Biochemist: A phenylalanine on one strand of urease subunit gamma from Nitrososphaerota marks the site, beside loops and helices that mix polar and greasy residues.

The target reads: MIDIQIIIKGEKAQNSFSQKYYYPHESDEEIFFNSVQLVIARIEKKLKINLNEVLTIFLDFLVREHRKKRDIDEIKENLSKLLTHDQVLIGVPELVKKIEFSGRIDLNPKFTIVLNEPILIPEYIIKA

Our 64-residue minibinder starts as: SERERLIRALERNIESNRELYREYQELLREVGGKEKKEVQFLMAPIERHTGDLERLLEKAKREA

A model of the two together, with the target as the first chain:
């Protein structure tokens, strides 16, 4: 069972939106995991992915690591390393300045993970 | 400007979602039975997310 709300915030609170992912049964989860495979195939073809596809990849990672009983702080750290700016469509890093995952997976306690600027910027671009 | 960058980012992601939706529509024609319902289930979130982005784009353009 997956019951996760993702809230995405730009630099200003008014530029935010949310996406609900609710898969109460194994058959519903299989549909989600099929969508993940389609996104992975696009990444393997070196195509840049959009914001919707980024959320799909982040949620897949979160679900898998949480089911492995990985510590929440480790999951948060690894989510911040999952994708780089060159893997995403131009403009995606600007749309995802802050991302919050909240809810529950299976019968585990509810949790919240907040990422700031989760799309990794290569070091040579950061030099001002 | 920051607002101009936001507008361009929204426009790019909206267009990409529409392309993705069209790719699922093509897949829908190739599959049958249970797979058809699975593909349709994947298309609904794309459509909803695109609508949310369009509303944000309209808001950003009005404030310009």
């Amino acid at each position: 069972m997956i019951d996760i709300q993702i809230i995405i915030k730009g630099e200003k609170a008014q530029n935010s939106f949310s996406q609900k992912y609710y898969y109460p049964h194994e058959s519903d989860e299989e549909i989600f995991f099929n969508s993940v495979q389609l996104v992975i195939a696009r990444i393997e073809k070196k195509l840049k992915i959009n914001l919707n596809e980024v959320l799909t990849i982040f949620l897949d990672f979160l679900v898998r690591e949480h089911r492995k009983k990985r510590d929440i702080d480790e999951i948060k750290e690894n989510l911040s390393k999952l994708l780089t700016h060159d893997q995403v469509l131009i403009g995606v890093p600007e749309l995802v300045k802050k991302i919050e995952f909240s809810g529950r997976i299976d019968l585990n306690p509810k949790f919240t993970i907040v990422l700031n600027e989760p799309i990794l910027i290569p070091e040579y671009i950061i030099k001002a | 400007s920051e607002r101009e960058r936001l507008i361009r980012a929204l426009e790019r992601n909206i267009e990409s979602n529409r392309e993705l939706y069209r790719e699922y529509q093509e897949l829908l024609r190739e599959v049958g039975g249970k797979e058809k319902k699975e593909v349709q289930f994947l298309m609904a979130p794309i459509e909803r997310h695109t609508g949310d982005l369009e509303r944000l784009l309209e808001k950003a353009k009005r404030e310009a």

How do they meet?

Structural biologist: The binder's first helix runs past target Leu95, Asn50 and Arg42, and its second crosses from target Ile31 to that phenylalanine, Phe17. All structures and outcomes here, including any verdict on binding, are computed rather than measured. Each mutant is built on and compared with the working design, the best so far.

Biochemist: Take N13Q+H49N. Binder Asn13 hydrogen-bonds to the backbone of target Leu51 and touches Leu95; binder His49 lies against target Phe17, Leu51 and Asn52.

Structural biologist: It ranks higher and becomes the working design. Gln13 keeps those contacts and also nestles against target Leu51, while Asn49 hydrogen-bonds to target Gln19. Longer reach or the new bond could explain the gain.

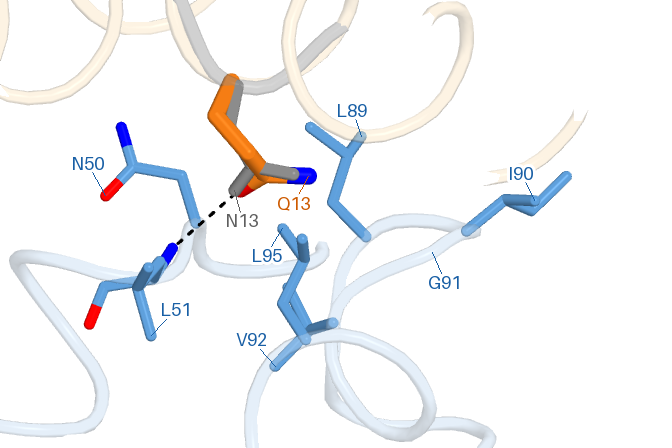
N13Q near target Leu51 and Leu95, with the old side chain gray, the new one orange and target residues blue. The close-ups each come from a single predicted structure, whose polar contacts are dashed; some don't hold up in repeat predictions, and the text doesn't count them.

Biochemist: What about S16L+N17Y? Both original side chains, on the first helix, hydrogen-bond to target Asn50.

Structural biologist: That ranks far lower, with no reliable placement on the target. Target Asn50 probably needs compact polar partners, though either change could be responsible.

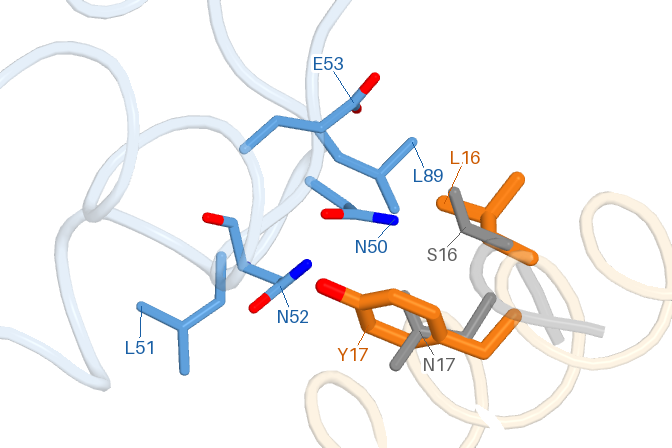
S16L+N17Y laid onto the earlier pose, near target Asn50 and Leu51.

Biochemist: In L56I+E63G, binder Leu56 starts against target Phe17, and Glu63 hydrogen-bonds to target Gln14.

Structural biologist: The ranking is about level, so the working design stays. Ile56 touches target Phe17 and Asn15, while Gly63 has no lasting contact. Another aliphatic side chain seems acceptable, and the terminal bond looks dispensable.

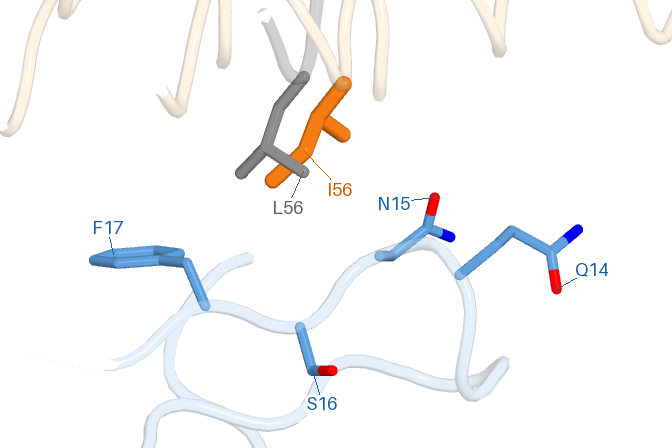
L56I beside target Asn15 and Phe17.

Biochemist: And L42E? This second-helix leucine rests against target Ser35 and Leu38.

Structural biologist: It ranks far lower, and the complex is no longer predicted with confidence. Burying a carboxylate beside a leucine presumably costs water contacts that nothing repays.

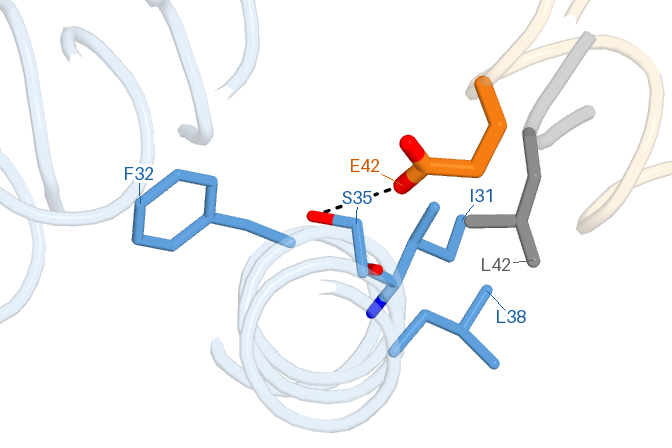
L42E near target Ser35 and Leu38.

Biochemist: R48A+D52N alters two residues facing the target's strand. Binder Arg48 grazes target Gln19 and Lys20; Asp52 grazes target Ser18 and Gln19.

Structural biologist: This mutant ranks higher, and we carry both changes forward. Ala48 makes no persistent contact, but binder Asn52 touches target Phe17 and hydrogen-bonds to Gln19 and the Ser18 backbone. An amide can donate hydrogen bonds where a carboxylate cannot, which may explain it, though removing the arginine could also contribute.

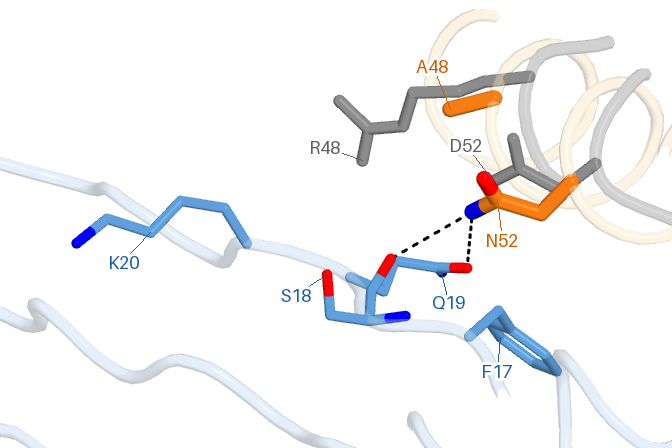
R48A+D52N along target Phe17, Ser18, Gln19 and Lys20.

Biochemist: How does N49L+L56K fare? Binder Asn49 bonds to target Gln19 and touches target Asn52; Leu56 meets target Ser16 and Phe17.

Structural biologist: Far lower in rank, with no dependable binding mode predicted. Losing an amide and putting charge beside an aromatic ring are both plausible causes.

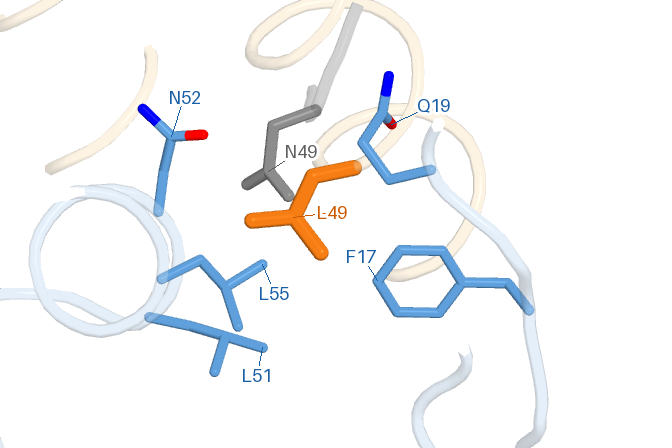
N49L among target Phe17, Gln19 and Asn52.

Biochemist: R12H+N49L replaces that same partner of target Gln19, along with binder Arg12, which leans on target Leu89.

Structural biologist: It also ranks far lower. His12 only brushes target Ile90. Leu49 touches target Phe17, Leu51 and Asn52, but bonds to Gln19 only through its own backbone. I suspect greasy contact cannot replace the amide, although His12 clouds the comparison.

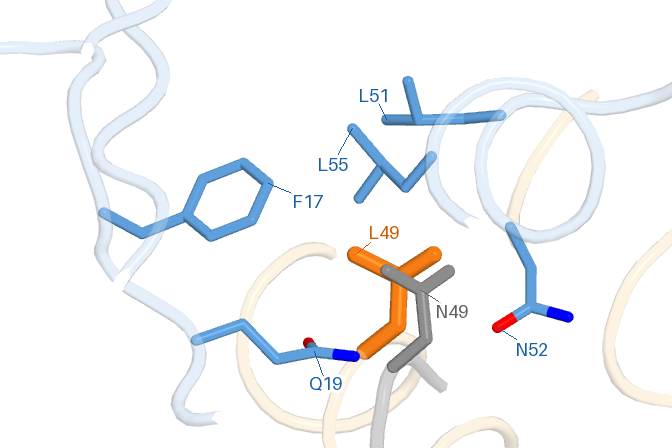
N49L with target Phe17, Gln19, Leu51 and Asn52.

Biochemist: Consider Q13N+I46V. Binder Gln13 now bonds to the backbones of target Leu51 and Ile90 and touches Leu51 and Leu95. Ile46 hardly reaches target Asn52.

Structural biologist: The pair ranks lower. Asn13 retains only the Leu51 bond, and Val46 remains marginal. Asparagine is probably too short to span the site, though the changes aren't separated.

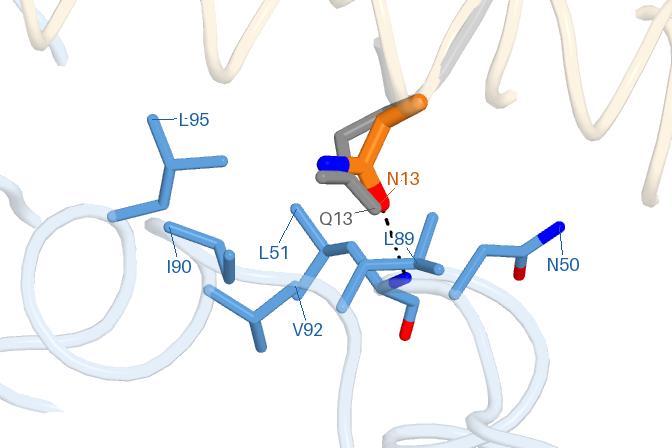
Q13N near target Leu51, Ile90 and Leu95.

Biochemist: N52Q lengthens the binder amide that meets target Phe17, Ser18 and Gln19. What happens?

Structural biologist: It ranks lower. Gln52 keeps the Phe17 contact and the Ser18 backbone bond but loses the bond to Gln19. The extra methylene apparently puts the amide out of register.

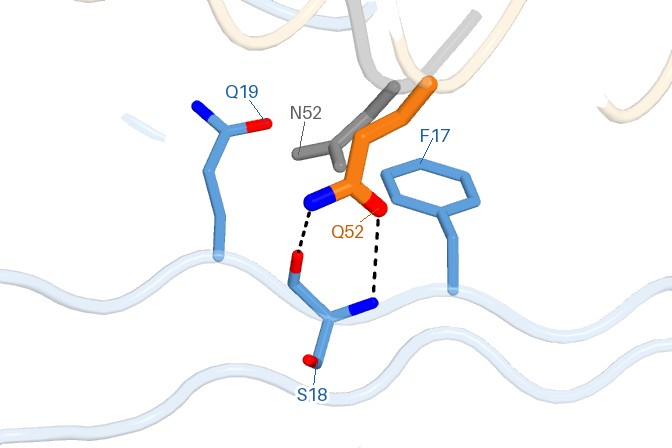
N52Q beside target Phe17, Ser18 and Gln19.

Biochemist: What of S16E, at the serine that hydrogen-bonds to target Asn50?

Structural biologist: The mutant ranks lower and adopts a different pose, with Glu16 against target Leu47. As with leucine here, a larger side chain may simply not fit beside Asn50.

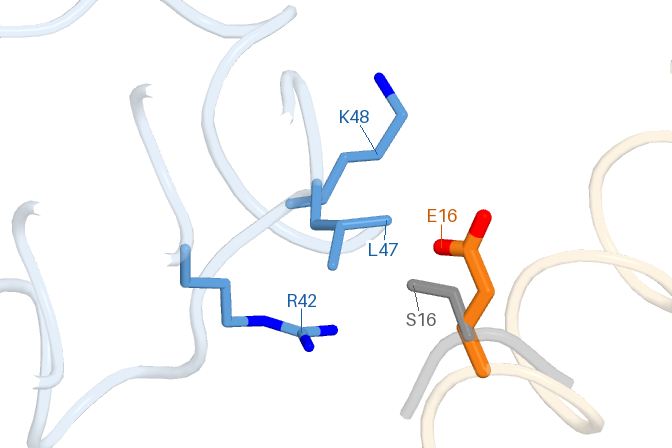
S16E near target Arg42, Leu47 and Lys48, with the earlier binder superimposed.

Biochemist: In Y24L+N49E, binder Tyr24 starts against target Leu38, and Asn49 is bonded to target Gln19.

Structural biologist: This ranks far lower, without a trustworthy docked arrangement. A partly buried charge at 49 could be costly, as could losing the tyrosine's broad surface.

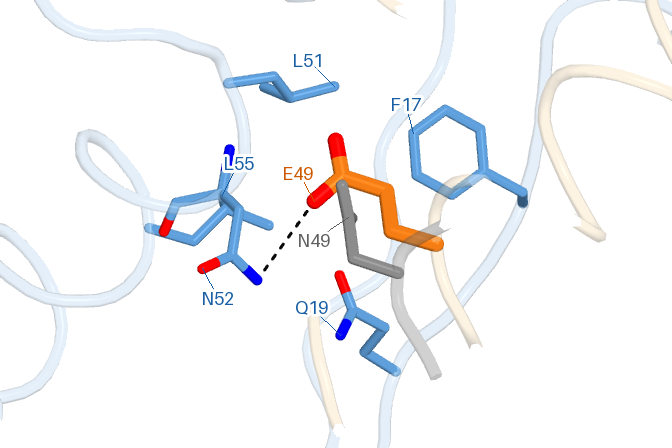
N49E near target Gln19, Leu51 and Asn52.

Biochemist: And R12V+E63S? Binder Arg12 touches target Leu89, while Glu63 by now just skims target Gln14.

Structural biologist: Its rank is essentially unchanged, and neither change is kept. Val12 contacts target Leu89 and Ile90; Ser63 finds no regular partner. That greasy loop seems not to need arginine's charge.

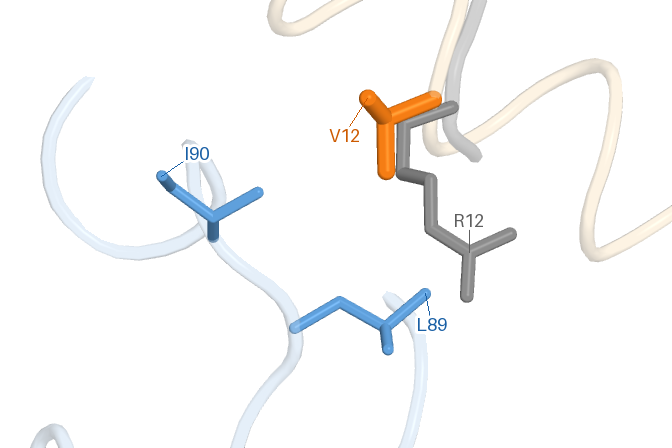
R12V beside target Leu89 and Ile90.

Biochemist: N49R alone replaces the amide lying between target Gln19 and Asn52.

Structural biologist: It ranks far lower, and no convincing complex emerges. This time position 49 is isolated. Together with the leucine and glutamate mutants, it suggests a snug spot suited to a small, neutral, polar group.

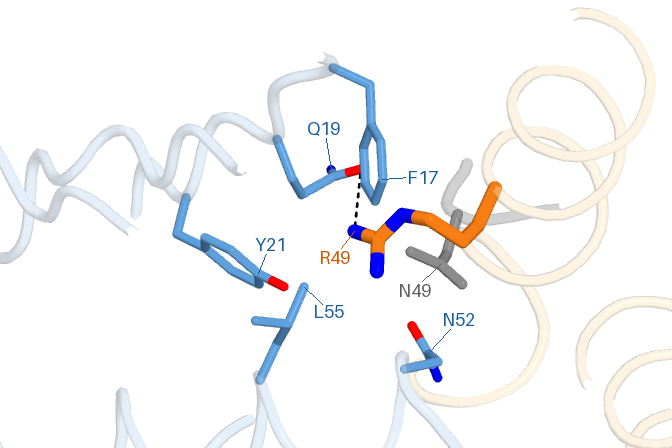
N49R near target Gln19, Tyr21 and Asn52.

Biochemist: L10Y+L53D changes a leucine on each helix. Binder Leu10 contacts target Leu95, and Leu53 contacts target Phe17.

Structural biologist: The result ranks far lower, and the pose shifts. Tyr10 still reaches Leu95, but Asp53 has no stable contact. Stripping nonpolar cover from Phe17 is a likely cause, though the bulkier tyrosine may share the blame.

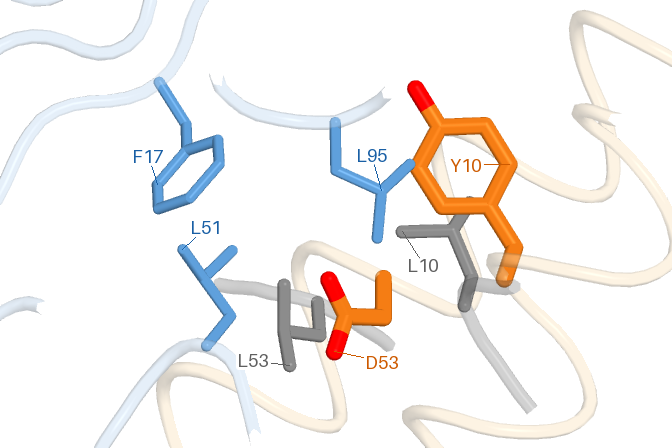
L10Y+L53D with target Phe17, Leu51 and Leu95.

Biochemist: How about L56H, where the leucine touches target Ser16 and Phe17?

Structural biologist: That one ranks lower. His56 contacts Phe17 alone, and binder Asn52 loses touch with the ring. Since isoleucine is tolerated and the lysine mutant drops, this position appears to prefer aliphatic side chains.

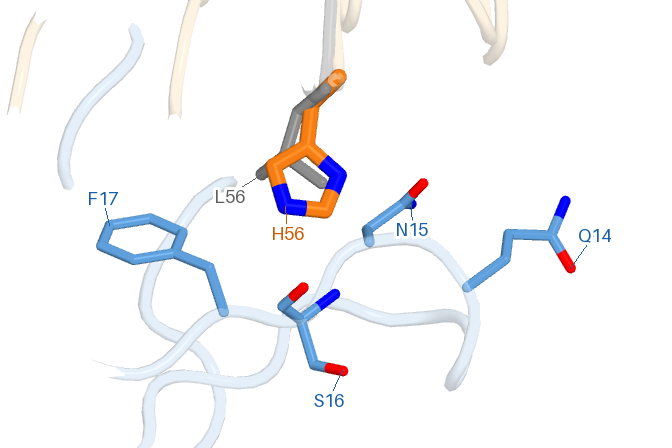
L56H beside target Ser16 and Phe17.

Biochemist: Q13N+N52T shortens two binder amides, the one bridging target Leu51 and Ile90 and the one bonded to target Ser18 and Gln19.

Structural biologist: Together they rank far lower. Asn13 again holds only the Leu51 backbone, and Thr52 touches Phe17 without bonding to the strand. Weakening both polar anchors probably explains the size of the drop.

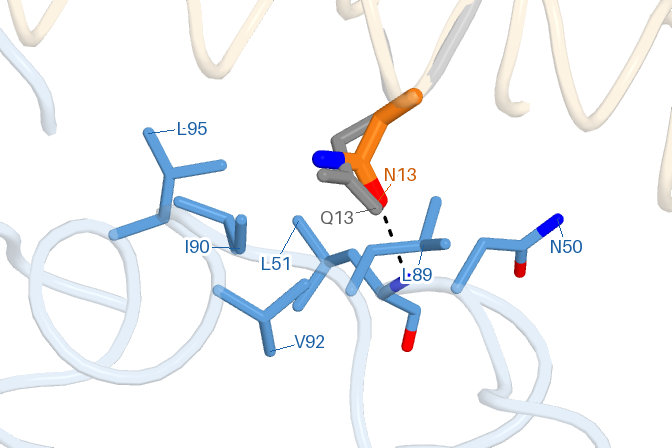
Q13N with target Leu51, Ile90 and Leu95.

Biochemist: L20K puts a lysine where the binder's leucine lies against target Arg42 and Glu53.

Structural biologist: It ranks far lower, and the binder's placement becomes uncertain. Although Glu53 offers an opposite charge, Arg42 may repel lysine, and leucine probably suits the nonpolar stems of both.

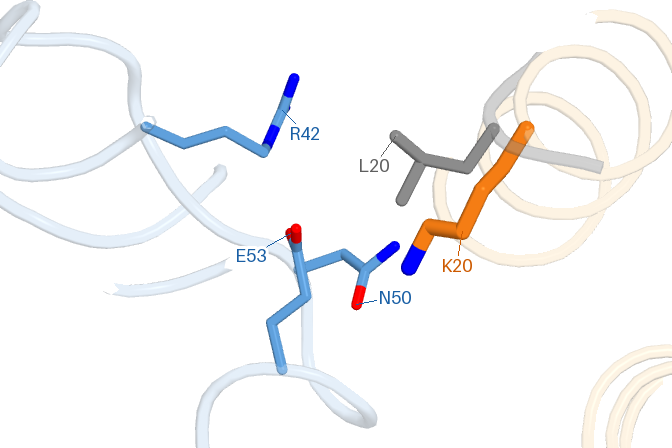
L20K laid onto the earlier pose, near target Arg42, Asn50 and Glu53.

Biochemist: With L6Y+L53I, binder Leu6 starts against target Asn15, and Leu53 against target Phe17.

Structural biologist: It ranks about the same, leaving the working design in place. Tyr6 hydrogen-bonds to target Asn15 and reaches Leu95, while Ile53 preserves the Phe17 contact. Binder Gln13 loses its bond to target Ile90, so gains and losses may cancel.

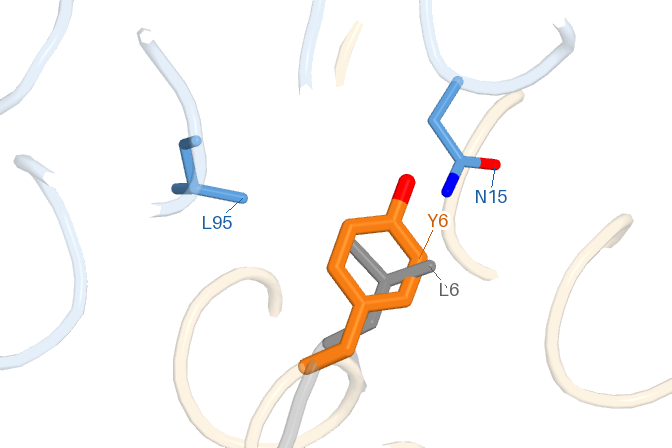
L6Y near target Asn15 and Leu95.

Biochemist: What does P45N do? That proline sits within the second helix and scarcely contacts target Asn52.

Structural biologist: It ranks far higher and becomes the working design. Asn45 hydrogen-bonds to target Asn52, and binder Glu38 gains a bond to target Asn34. Replacing proline also restores a backbone NH, so a more regular helix may contribute.

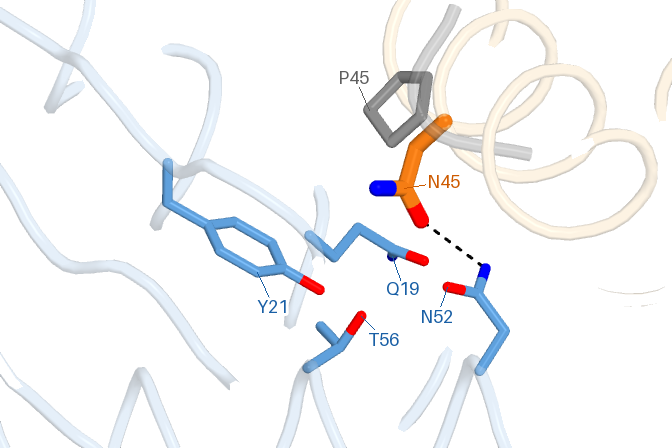
P45N near target Gln19, Tyr21, Asn52 and Thr56.

Biochemist: Which design comes out best overall?

Structural biologist: The one carrying N13Q+P45N+R48A+H49N+D52N. It ranks far higher than the start, with a confidently predicted interface.

Its sequence is: SERERLIRALERQIESNRELYREYQELLREVGGKEKKEVQFLMANIEANTGNLERLLEKAKREA

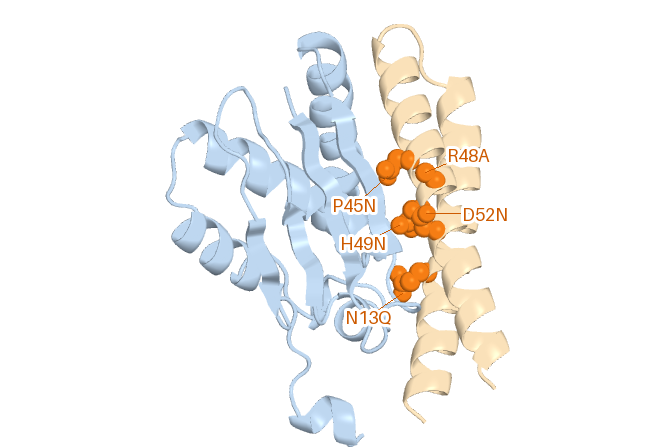
The final complex, with the target pale blue, the binder pale orange and side chains differing from the start as orange spheres.

Biochemist: So what does this target want from a binder?

Structural biologist: The predictions favor neutral amides of the right length. On the second helix, that means asparagine at 45, 49 and 52, addressing target Asn52, Gln19 and the Ser18 backbone. On the first, they favor glutamine at 13, reaching the backbones of target Leu51 and Ile90, with small polar residues at 16 and 17 for target Asn50.

Around those bonds they favor aliphatic contact: leucine or isoleucine at binder 53 and 56 against target Phe17, leucine at 42 against target Leu38, and leucine at 20 against target Arg42 and Glu53. Binder positions 6, 12 and 63 look more forgiving. The predictions argue against charge at the aliphatic positions, bulk at 16 or 49, a longer amide at 52 and proline at 45.